Editing a nanobody against an XRE-family helix-turn-helix domain

The starting design is a nanobody modeled against the XRE-family helix-turn-helix domain of a DNA-binding transcriptional regulator from Prosthecobacter.

Target sequence: MENPSQIDPRERAIVLALKAERERQGISAAQLAREIKISRNTIPNLERNEARPTLWVLLKICDGLKINLKELM

Starting nanobody: QWQLVESGGGLVQAGGSLRLSCTASGFTISKNTMGWYRQTAGNEREWVAFIFSSGLTAYADSVKGRFTISRDNAKNTVYLQMNSLKPEDTAVYYCAALAPSADQRDHWGQGTPVTVSS

Co-folded model of the target and the binder:
Amino acid sequence: MENPSQIDPRERAIVLALKAERERQGISAAQLAREIKISRNTIPNLERNEARPTLWVLLKICDGLKINLKELM
Amino acid sequence: QWQLVESGGGLVQAGGSLRLSCTASGFTISKNTMGWYRQTAGNEREWVAFIFSSGLTAYADSVKGRFTISRDNAKNTVYLQMNSLKPEDTAVYYCAALAPSADQRDHWGQGTPVTVSS
């Protein structure tokens, strides 16, 4: 039986790619969170690996950065 | 059928550089997330770097700033430029093409060993 708790490494890689793109655009985590109307702690917690992303949050971040989530798949 | 072939591994002194290459045949890498993983004896494979079909990249914390993943779609090849190598980078390095959907399987190369000596 495969280990059911093993997380696909793409999950973390997607978060880190989004962080790099946010930084390239010169947008702070706090500014992005305000623009896409999510909690101010959401993006920092994801970037610090203190929370796992939900699909909804990833889509919101992609909207704010003007990229399509399909670009990360 | 499909195939991934790695090359460029070997023995290098700490502080040195190596460039790994991974050439695909039987499929086109441009539509796949491509990645490098590494494995030491007795441990699970760990991801090192991904390059998404969009060209966006991500790196494990242990290699960020030292390693660069890139892709040449015309040559159907992915590279890993490894600089400032440390003994803890010693591992077998694997190239992977990650399946774009759940009904497909990831493709893996056979691995290329890298040894970094002090």
């Amino acid at each position: 039986m495969e280990n059911p708790s093993q997380i696909d490494p793409r999950e973390r890689a997607i978060v880190l790619a989004l962080k790099a793109e946010r930084e390239r655009q010169g947008i702070s985590a706090a500014q992005l969170a305000r623009e896409i109307k999510i909690s101010r702690n959401t993006i920092p917690n994801l970037e610090r690996n203190e929370a796992r992303p939900t699909l909804w949050v990833l889509l919101k971040i992609c909207d704010g950065l003007k990229i399509n989530l399909k670009e990360l798949m | 059928q499909w195939q991934l072939v790695e090359s460029g591994g070997g023995l290098v002194q700490a502080g040195g550089s190596l460039r790994l290459s991974c050439t695909a045949s039987g499929f086109t890498i441009s539509k796949n997330t491509m990645g490098w993983y590494r494995q030491t004896a007795g441990n699970e494979r760990e991801w090192v770097a991904f390059i998404f079909s969009s060209g966006l990249t991500a790196y494990a914390d242990s290699v960020k700033g030292r390693f660069t993943i890139s892709r040449d779609n015309a040559k159907n090849t992915v590279y890993l430029q490894m600089n400032s190598l440390k003994p803890e980078d010693t591992a077998v390095y694997y190239c992977a093409a990650l399946a774009p959907s759940a009904d497909q399987r990831d493709h893996w190369g056979q691995g290329t060993p890298v040894t970094v000596s002090s």

Residues are numbered sequentially along each chain, without an antibody numbering scheme. The nanobody lays its second binding loop, CDR2, and the nearby framework across a target helix. Its Tyr37, Trp47, Phe50, Phe52 and Ala58 together cover the target's Pro9, Arg10, Ala13, Ile14, Leu16 and Ala17, while its Phe52, Ser54 and Leu56 meet Glu71 and Leu72 near the target's C-terminus.

From CDR1, Thr33 hydrogen-bonds to the backbone of target Met73, and from CDR3, Leu98 and Ala99 engage target Arg10. All structures and binding effects here are computed estimates that have not been tested by experiment.

1. Problem: What happens with Thr33Leu in CDR1 plus Phe52Met and Ala58Phe in CDR2? Solution: The design is predicted to bind worse. The edits remove the hydroxyl that bonds to target Met73, replace a well-packed ring with a flexible chain, and add bulk where a methyl group meets target Ala13. The model cannot place this design reliably, and no single edit can be blamed. The starting nanobody remains the working design, the one on which new edits are made.

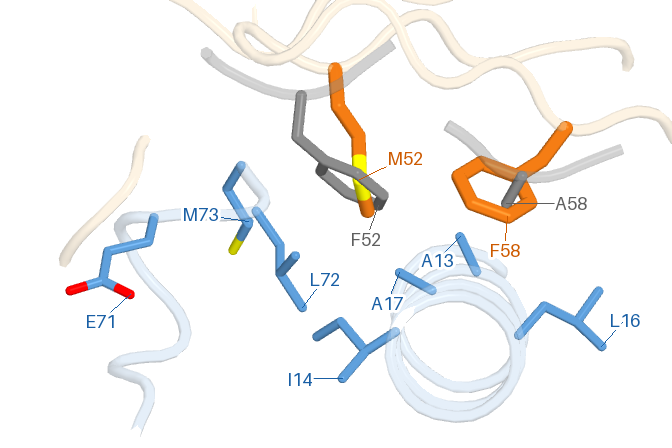
Phe52Met and Ala58Phe, with old side chains in gray, new ones in orange, and target residues including Ala13, Ile14, Ala17 and Leu72 in blue. In every panel, a dashed line is a polar contact in that particular model; only those that persist from model to model count as bonds in the text.

2. Problem: What about one edit in each loop, Ile29Val, Thr57Lys and Pro100Arg? Solution: Together they are expected to reduce affinity. Binder Ile29 and Pro100 have no lasting contact with the target, and Thr57 only grazes target Ala17. The old contacts therefore do not explain the loss, and the new arrangement is too uncertain to read. The edits are dropped.

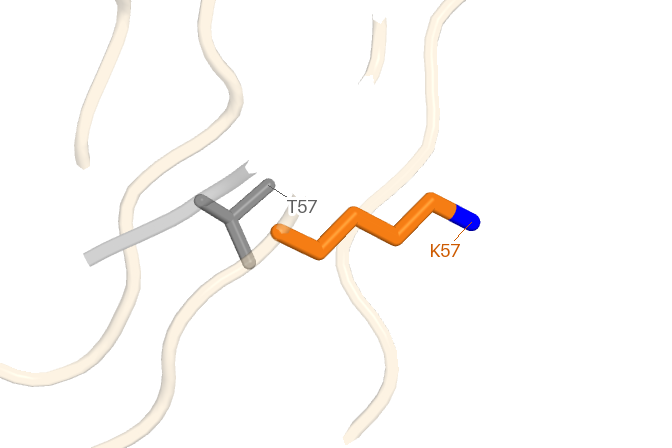
Thr57Lys, with no target residue near enough to draw.

3. Problem: How does the nanobody fare with Thr28Ala in CDR1, Ser53Thr in CDR2 and Pro100Arg in CDR3? Solution: It is less likely to bind, by the model. Of the original residues, only Ser53 reaches the target, brushing Glu71, and the new design has no dependable placement. Pro100Arg is shared with the previous design, so losing proline's rigidity may unsettle CDR3, but that edit is not isolated. The working design stands.

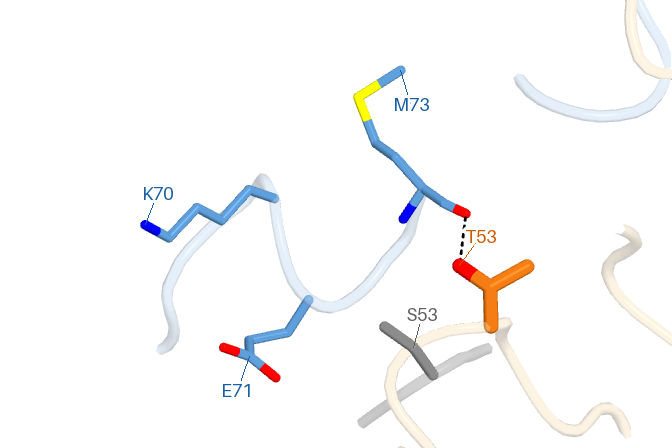
Ser53Thr beside target Lys70, Glu71 and Met73.

4. Problem: What do Ser54His, Thr57Met and Tyr59Leu, all in CDR2, do together? Solution: Predicted binding is about the same. Histidine rests against target Glu71 as serine does, and positions 57 and 59 still only skim target Ala17 and Leu16. These positions appear to accept quite different side chains without adding useful contact. The edits are not kept.

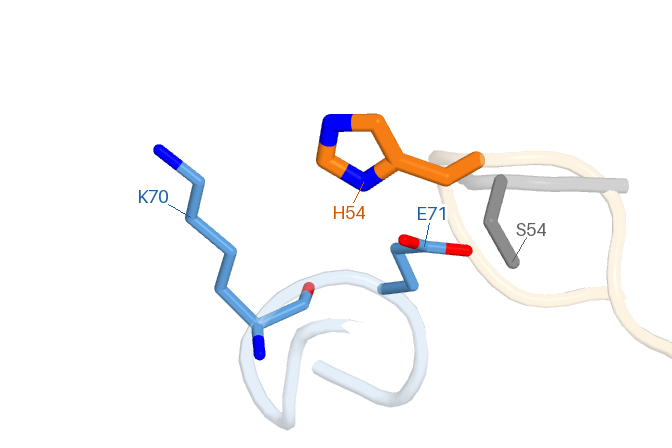
Ser54His beside target Lys70 and Glu71.

5. Problem: What does Phe52Gln in CDR2 do alone? Solution: It is predicted to weaken binding. The phenylalanine ring sits among target Ala13, Ile14, Ala17 and Leu72, a nonpolar patch spanning two helices. With glutamine, the model finds no convincing fit. A polar amide is probably a poor substitute where the surrounding side chains offer no hydrogen bonds, and Phe52 stays.

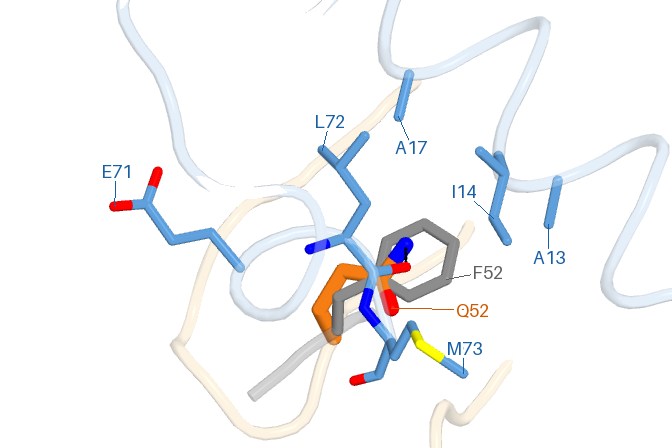
Phe52Gln with target residues including Ala13, Ile14, Ala17 and Leu72.

6. Problem: What is the effect of Tyr59Val, at the end of CDR2? Solution: It is expected to enhance affinity. Both tyrosine and valine make only glancing contact with target Leu16, so the contacts do not account for the gain. Valine generally suits beta strands and might steady this stretch of the nanobody, though that is conjecture. Val59 enters the working design.

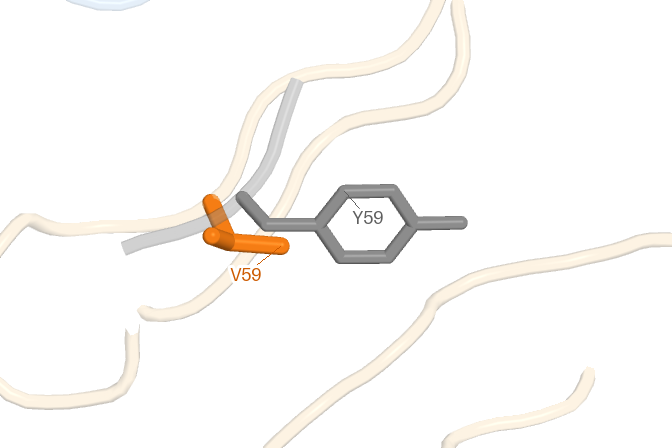
Tyr59Val, with no target residue within drawing range.

7. Problem: What does Ile29Val in CDR1 do by itself? Solution: Expected affinity is essentially unchanged. The edit shortens a nonpolar side chain by one carbon, and neither version keeps contact with the target. The working design retains Ile29.

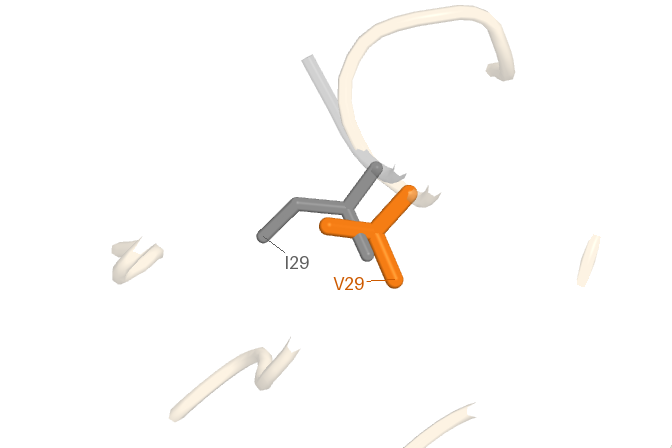
Ile29Val, with no target residue close enough to show.

8. Problem: How does Ser54Arg in CDR2 affect the design? Solution: It is predicted to bind about as well as before. In the working design, Ser54 touches target Glu71 and hydrogen-bonds to its backbone. Arginine still lies against Glu71, but loses the bond and brings its positive charge near target Lys70. Any attraction to the glutamate may be offset by those costs. The edit is set aside.

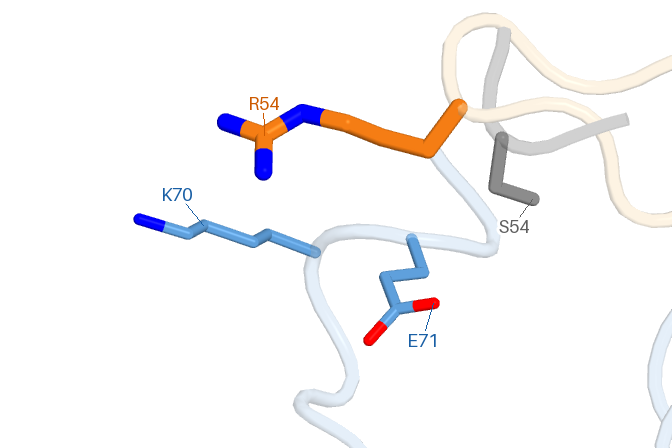
Ser54Arg next to target Lys70 and Glu71.

9. Problem: What happens when Thr33Leu in CDR1 is made alone? Solution: It is predicted to strengthen binding. Threonine's hydrogen bond to the backbone of target Met73 gives way to leucine packing against target Arg10, whose side chain has a long hydrocarbon stem. Meanwhile, binder Ser53 gains a hydrogen bond to the Met73 backbone, and binder Phe52 gains contact with that residue. The benefit plausibly comes from adding packing while a neighbor takes over the polar role. Leu33 is carried forward alongside Val59.

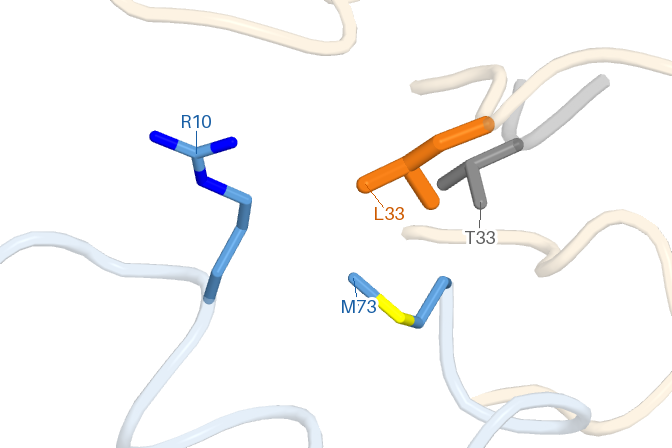
Thr33Leu with target Arg10 and Met73.

10. Problem: What follows from Leu33Ala in CDR1 with Phe52Glu and Ser54Thr in CDR2? Solution: The design is far less likely to bind, by the model. No trustworthy arrangement emerges, so only the old contacts offer clues. Alanine shortens the side chain that reaches target Arg10, threonine adds a branch beside target Glu71, and glutamate puts a charge where the ring meets target Ala13, Ile14, Leu72 and Met73. Burying that charge is a likely cost, although the edits cannot be separated. None is kept.

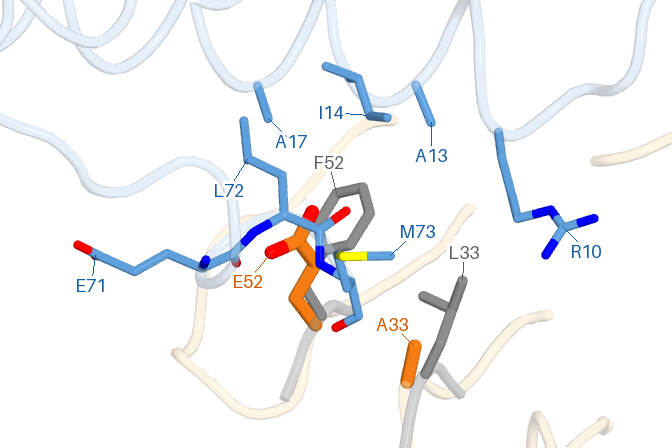
Phe52Glu and Leu33Ala, overlaid on the earlier design's pose, with target residues including Arg10, Ala13, Ile14 and Leu72.

11. Problem: How do Ser54Val, Leu56Phe and Ala58Gly play out in CDR2? Solution: They are expected to reduce affinity sharply. Valine lacks the hydroxyl that serine offers the backbone of target Glu71, phenylalanine is bulkier than the leucine resting on target Leu72, and glycine removes the methyl group facing target Ala13. Any of these could matter, and the model gives no clear placement to decide among them. The working design is unchanged.

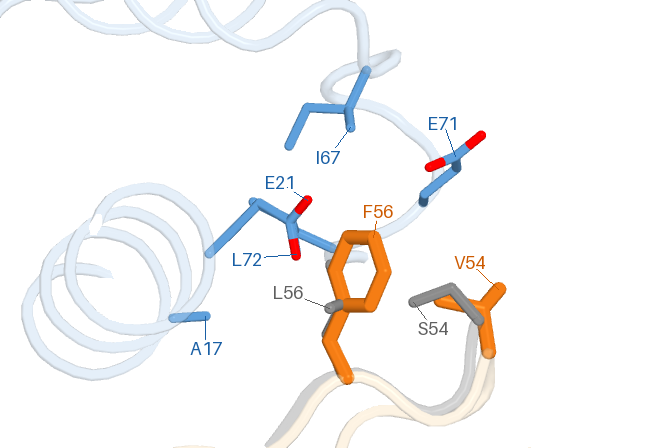
Leu56Phe and Ser54Val with target Ala17, Glu21, Ile67, Glu71 and Leu72.

12. Problem: What does Ile29Val do now that CDR1 also carries Leu33? Solution: Predicted binding again stays about level. Position 29 remains out of the interface with either side chain, so the nearby leucine seems to give it no new role. Ile29 stays.

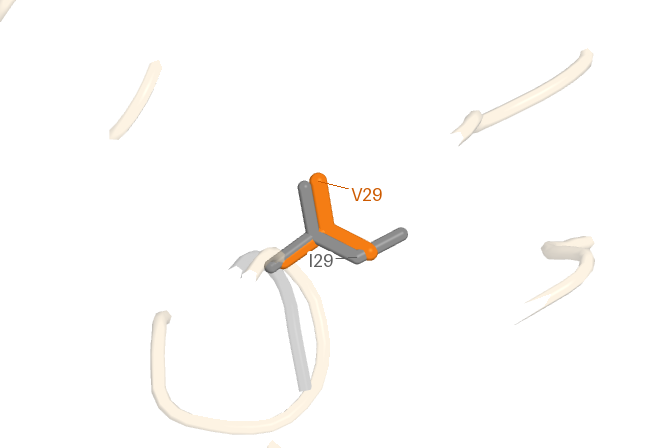
Ile29Val, with no target residue near enough to appear.

13. Problem: What comes of Ala58Ser in CDR2? Solution: The design is predicted to bind much worse. Alanine sits against target Ala13, whereas serine contacts target Leu16 and hydrogen-bonds to its backbone. The backbone of binder Ala99 also picks up a bond to target Arg10. These gains do not explain so large a loss, but the snug nonpolar fit at Ala13 may be worth more, and a hydroxyl is costly to pull out of water. Ala58 is retained.

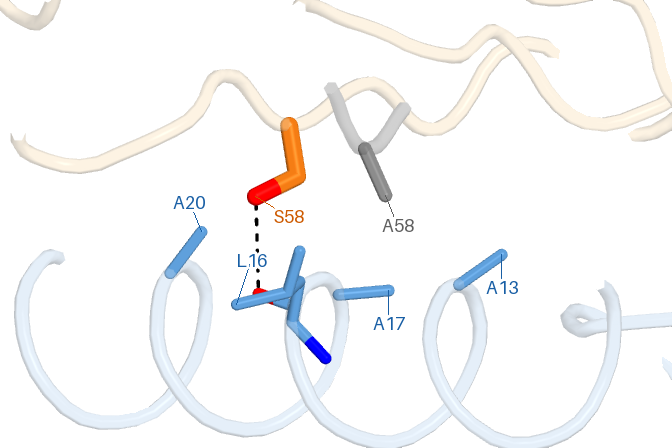
Ala58Ser with target Ala13, Leu16, Ala17 and Ala20.

14. Problem: How does the design respond to Phe50Glu, at the start of CDR2? Solution: The edit is predicted to weaken binding greatly. Phenylalanine covers target Pro9, Arg10 and Ala13, and with glutamate the model cannot settle on a bound arrangement. An acid near arginine can look attractive, but this site seems to need a broad nonpolar face more than an opposite charge. The edit is discarded.

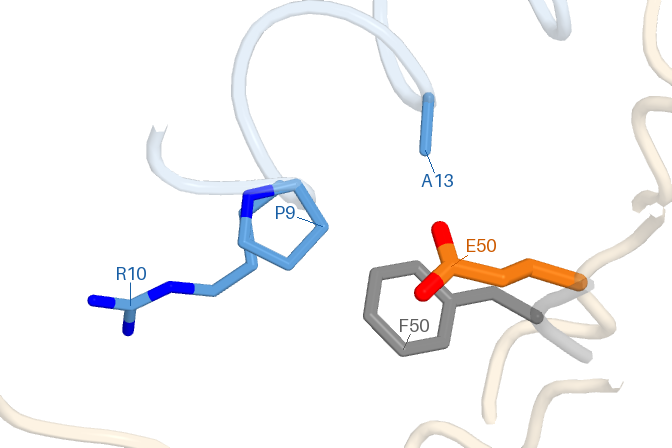
Phe50Glu with target Pro9, Arg10 and Ala13.

15. Problem: What is the result of Ser53Arg and Ser54Asn in CDR2 with Arg105Pro in CDR3? Solution: The design is predicted to bind better. Where Ser53 bonds only to target Met73, Arg53 hydrogen-bonds to the backbones of target Lys70 and Met73, lies against Glu71, and pairs its own backbone with that of Glu71. Asn54 keeps contact with Glu71 but loses serine's hydrogen bond, and binder Leu56 gains packing against target Ala17 and Glu21. Position 105 has no persistent target contact before or after. Arginine plausibly suits the exposed carbonyl oxygens at the end of a helix, but the credit belongs to the set. All three edits join the working design.

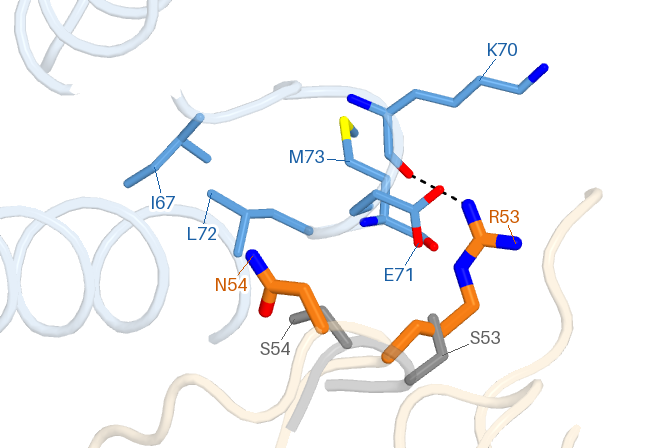
Ser53Arg and Ser54Asn with target Ile67, Lys70, Glu71, Leu72 and Met73.

16. Problem: What does Phe50Asn in CDR2 do? Solution: It is expected to reduce affinity substantially. Asparagine still touches target Ala13, but loses the ring's contacts with target Pro9 and Arg10. Since both a neutral amide and an acid fare badly here, the missing nonpolar surface is a likelier cause than charge alone. Phe50 remains.

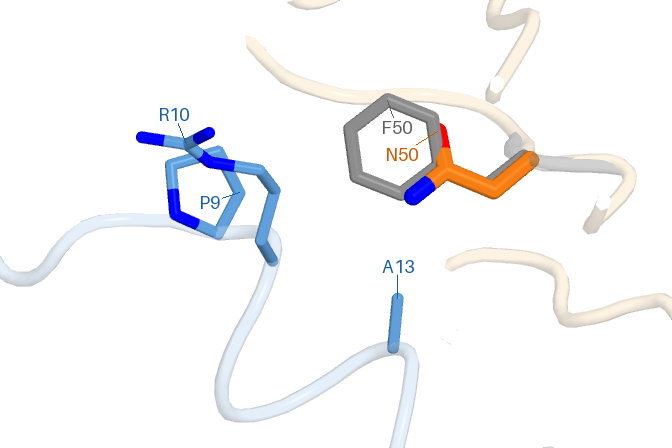
Phe50Asn beside target Pro9, Arg10 and Ala13.

17. Problem: What about Phe52Tyr, which adds a hydroxyl to a CDR2 ring? Solution: The design is less likely to bind, by the model. Tyrosine keeps contact with target Ala17 and Leu72 but loses Ala13 and Ile14. Binder Leu33 also leaves target Arg10, and binder Tyr37 and Phe50 leave target Pro9, while binder Trp47 and Ala58 gain target Leu16 and Ala17, respectively. The pattern suggests that the nanobody shifts along the helix to accommodate the hydroxyl. Phe52 is kept.

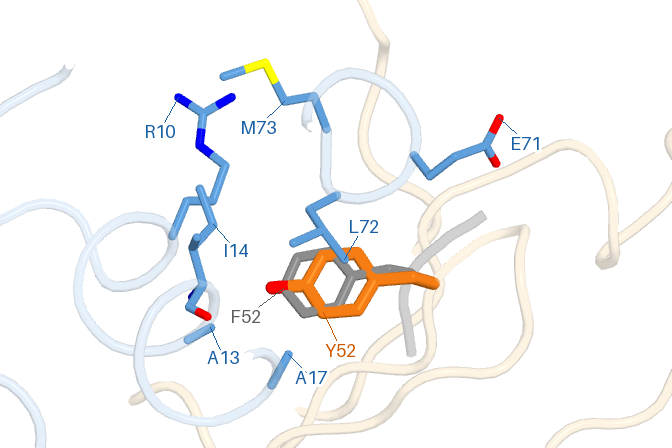
Phe52Tyr with target residues including Arg10, Ala13, Ile14, Ala17 and Leu72.

18. Problem: How does Arg53Trp in CDR2 fare? Solution: It is predicted to weaken binding severely. Arginine bonds to the target backbone at Lys70, Glu71 and Met73, while the tryptophan design cannot be positioned with confidence. A rigid, bulky ring with a single donor group probably cannot reproduce that network. The working design keeps Arg53.

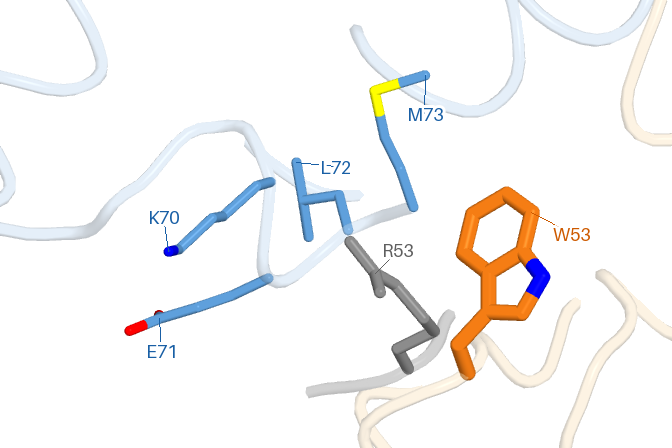
Arg53Trp with target Lys70, Glu71, Leu72 and Met73.

The best design overall is design 15, which carries Thr33Leu, Ser53Arg, Ser54Asn, Tyr59Val and Arg105Pro. It is predicted to bind far better than the starting nanobody, though confidence in its modeled interface is only moderate.

Final nanobody: QWQLVESGGGLVQAGGSLRLSCTASGFTISKNLMGWYRQTAGNEREWVAFIFRNGLTAVADSVKGRFTISRDNAKNTVYLQMNSLKPEDTAVYYCAALAPSADQPDHWGQGTPVTVSS

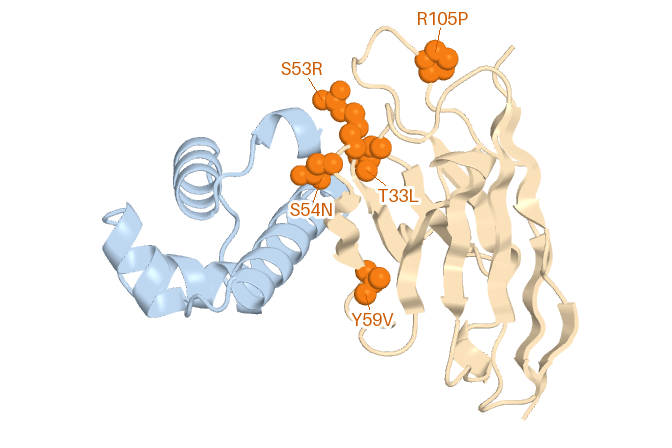
The whole final complex, with the target in pale blue, the nanobody in pale orange, and side chains that differ from the start as orange spheres.

For this target, the predictions favor a nonpolar face laid over the helix from Pro9 to Ala17 and the neighboring Leu72. On the binder, that means phenylalanine at 50 and 52 and a small alanine at 58, supported by Tyr37, Trp47 and Leu56. Leucine is preferred to threonine at binder position 33, where it joins Leu98 against target Arg10.

At the target's C-terminus, the favored design offers hydrogen bonds to the backbone through Arg53, which arrives together with Asn54 and Pro105. Binder position 54 tolerates several polar side chains, position 29 accepts isoleucine or valine, and valine is favored over tyrosine at 59 for reasons the contacts leave open. In the final model, binder Asp61 forms a salt bridge with target Arg12 and binder Lys64 remains near the like-charged target Lys19, but no edit probes either pair.

The predictions argue against polar or charged replacements at binder positions 50, 52 and 58, and against tryptophan at 53. At 52 and 58, even one added hydroxyl is expected to cost affinity.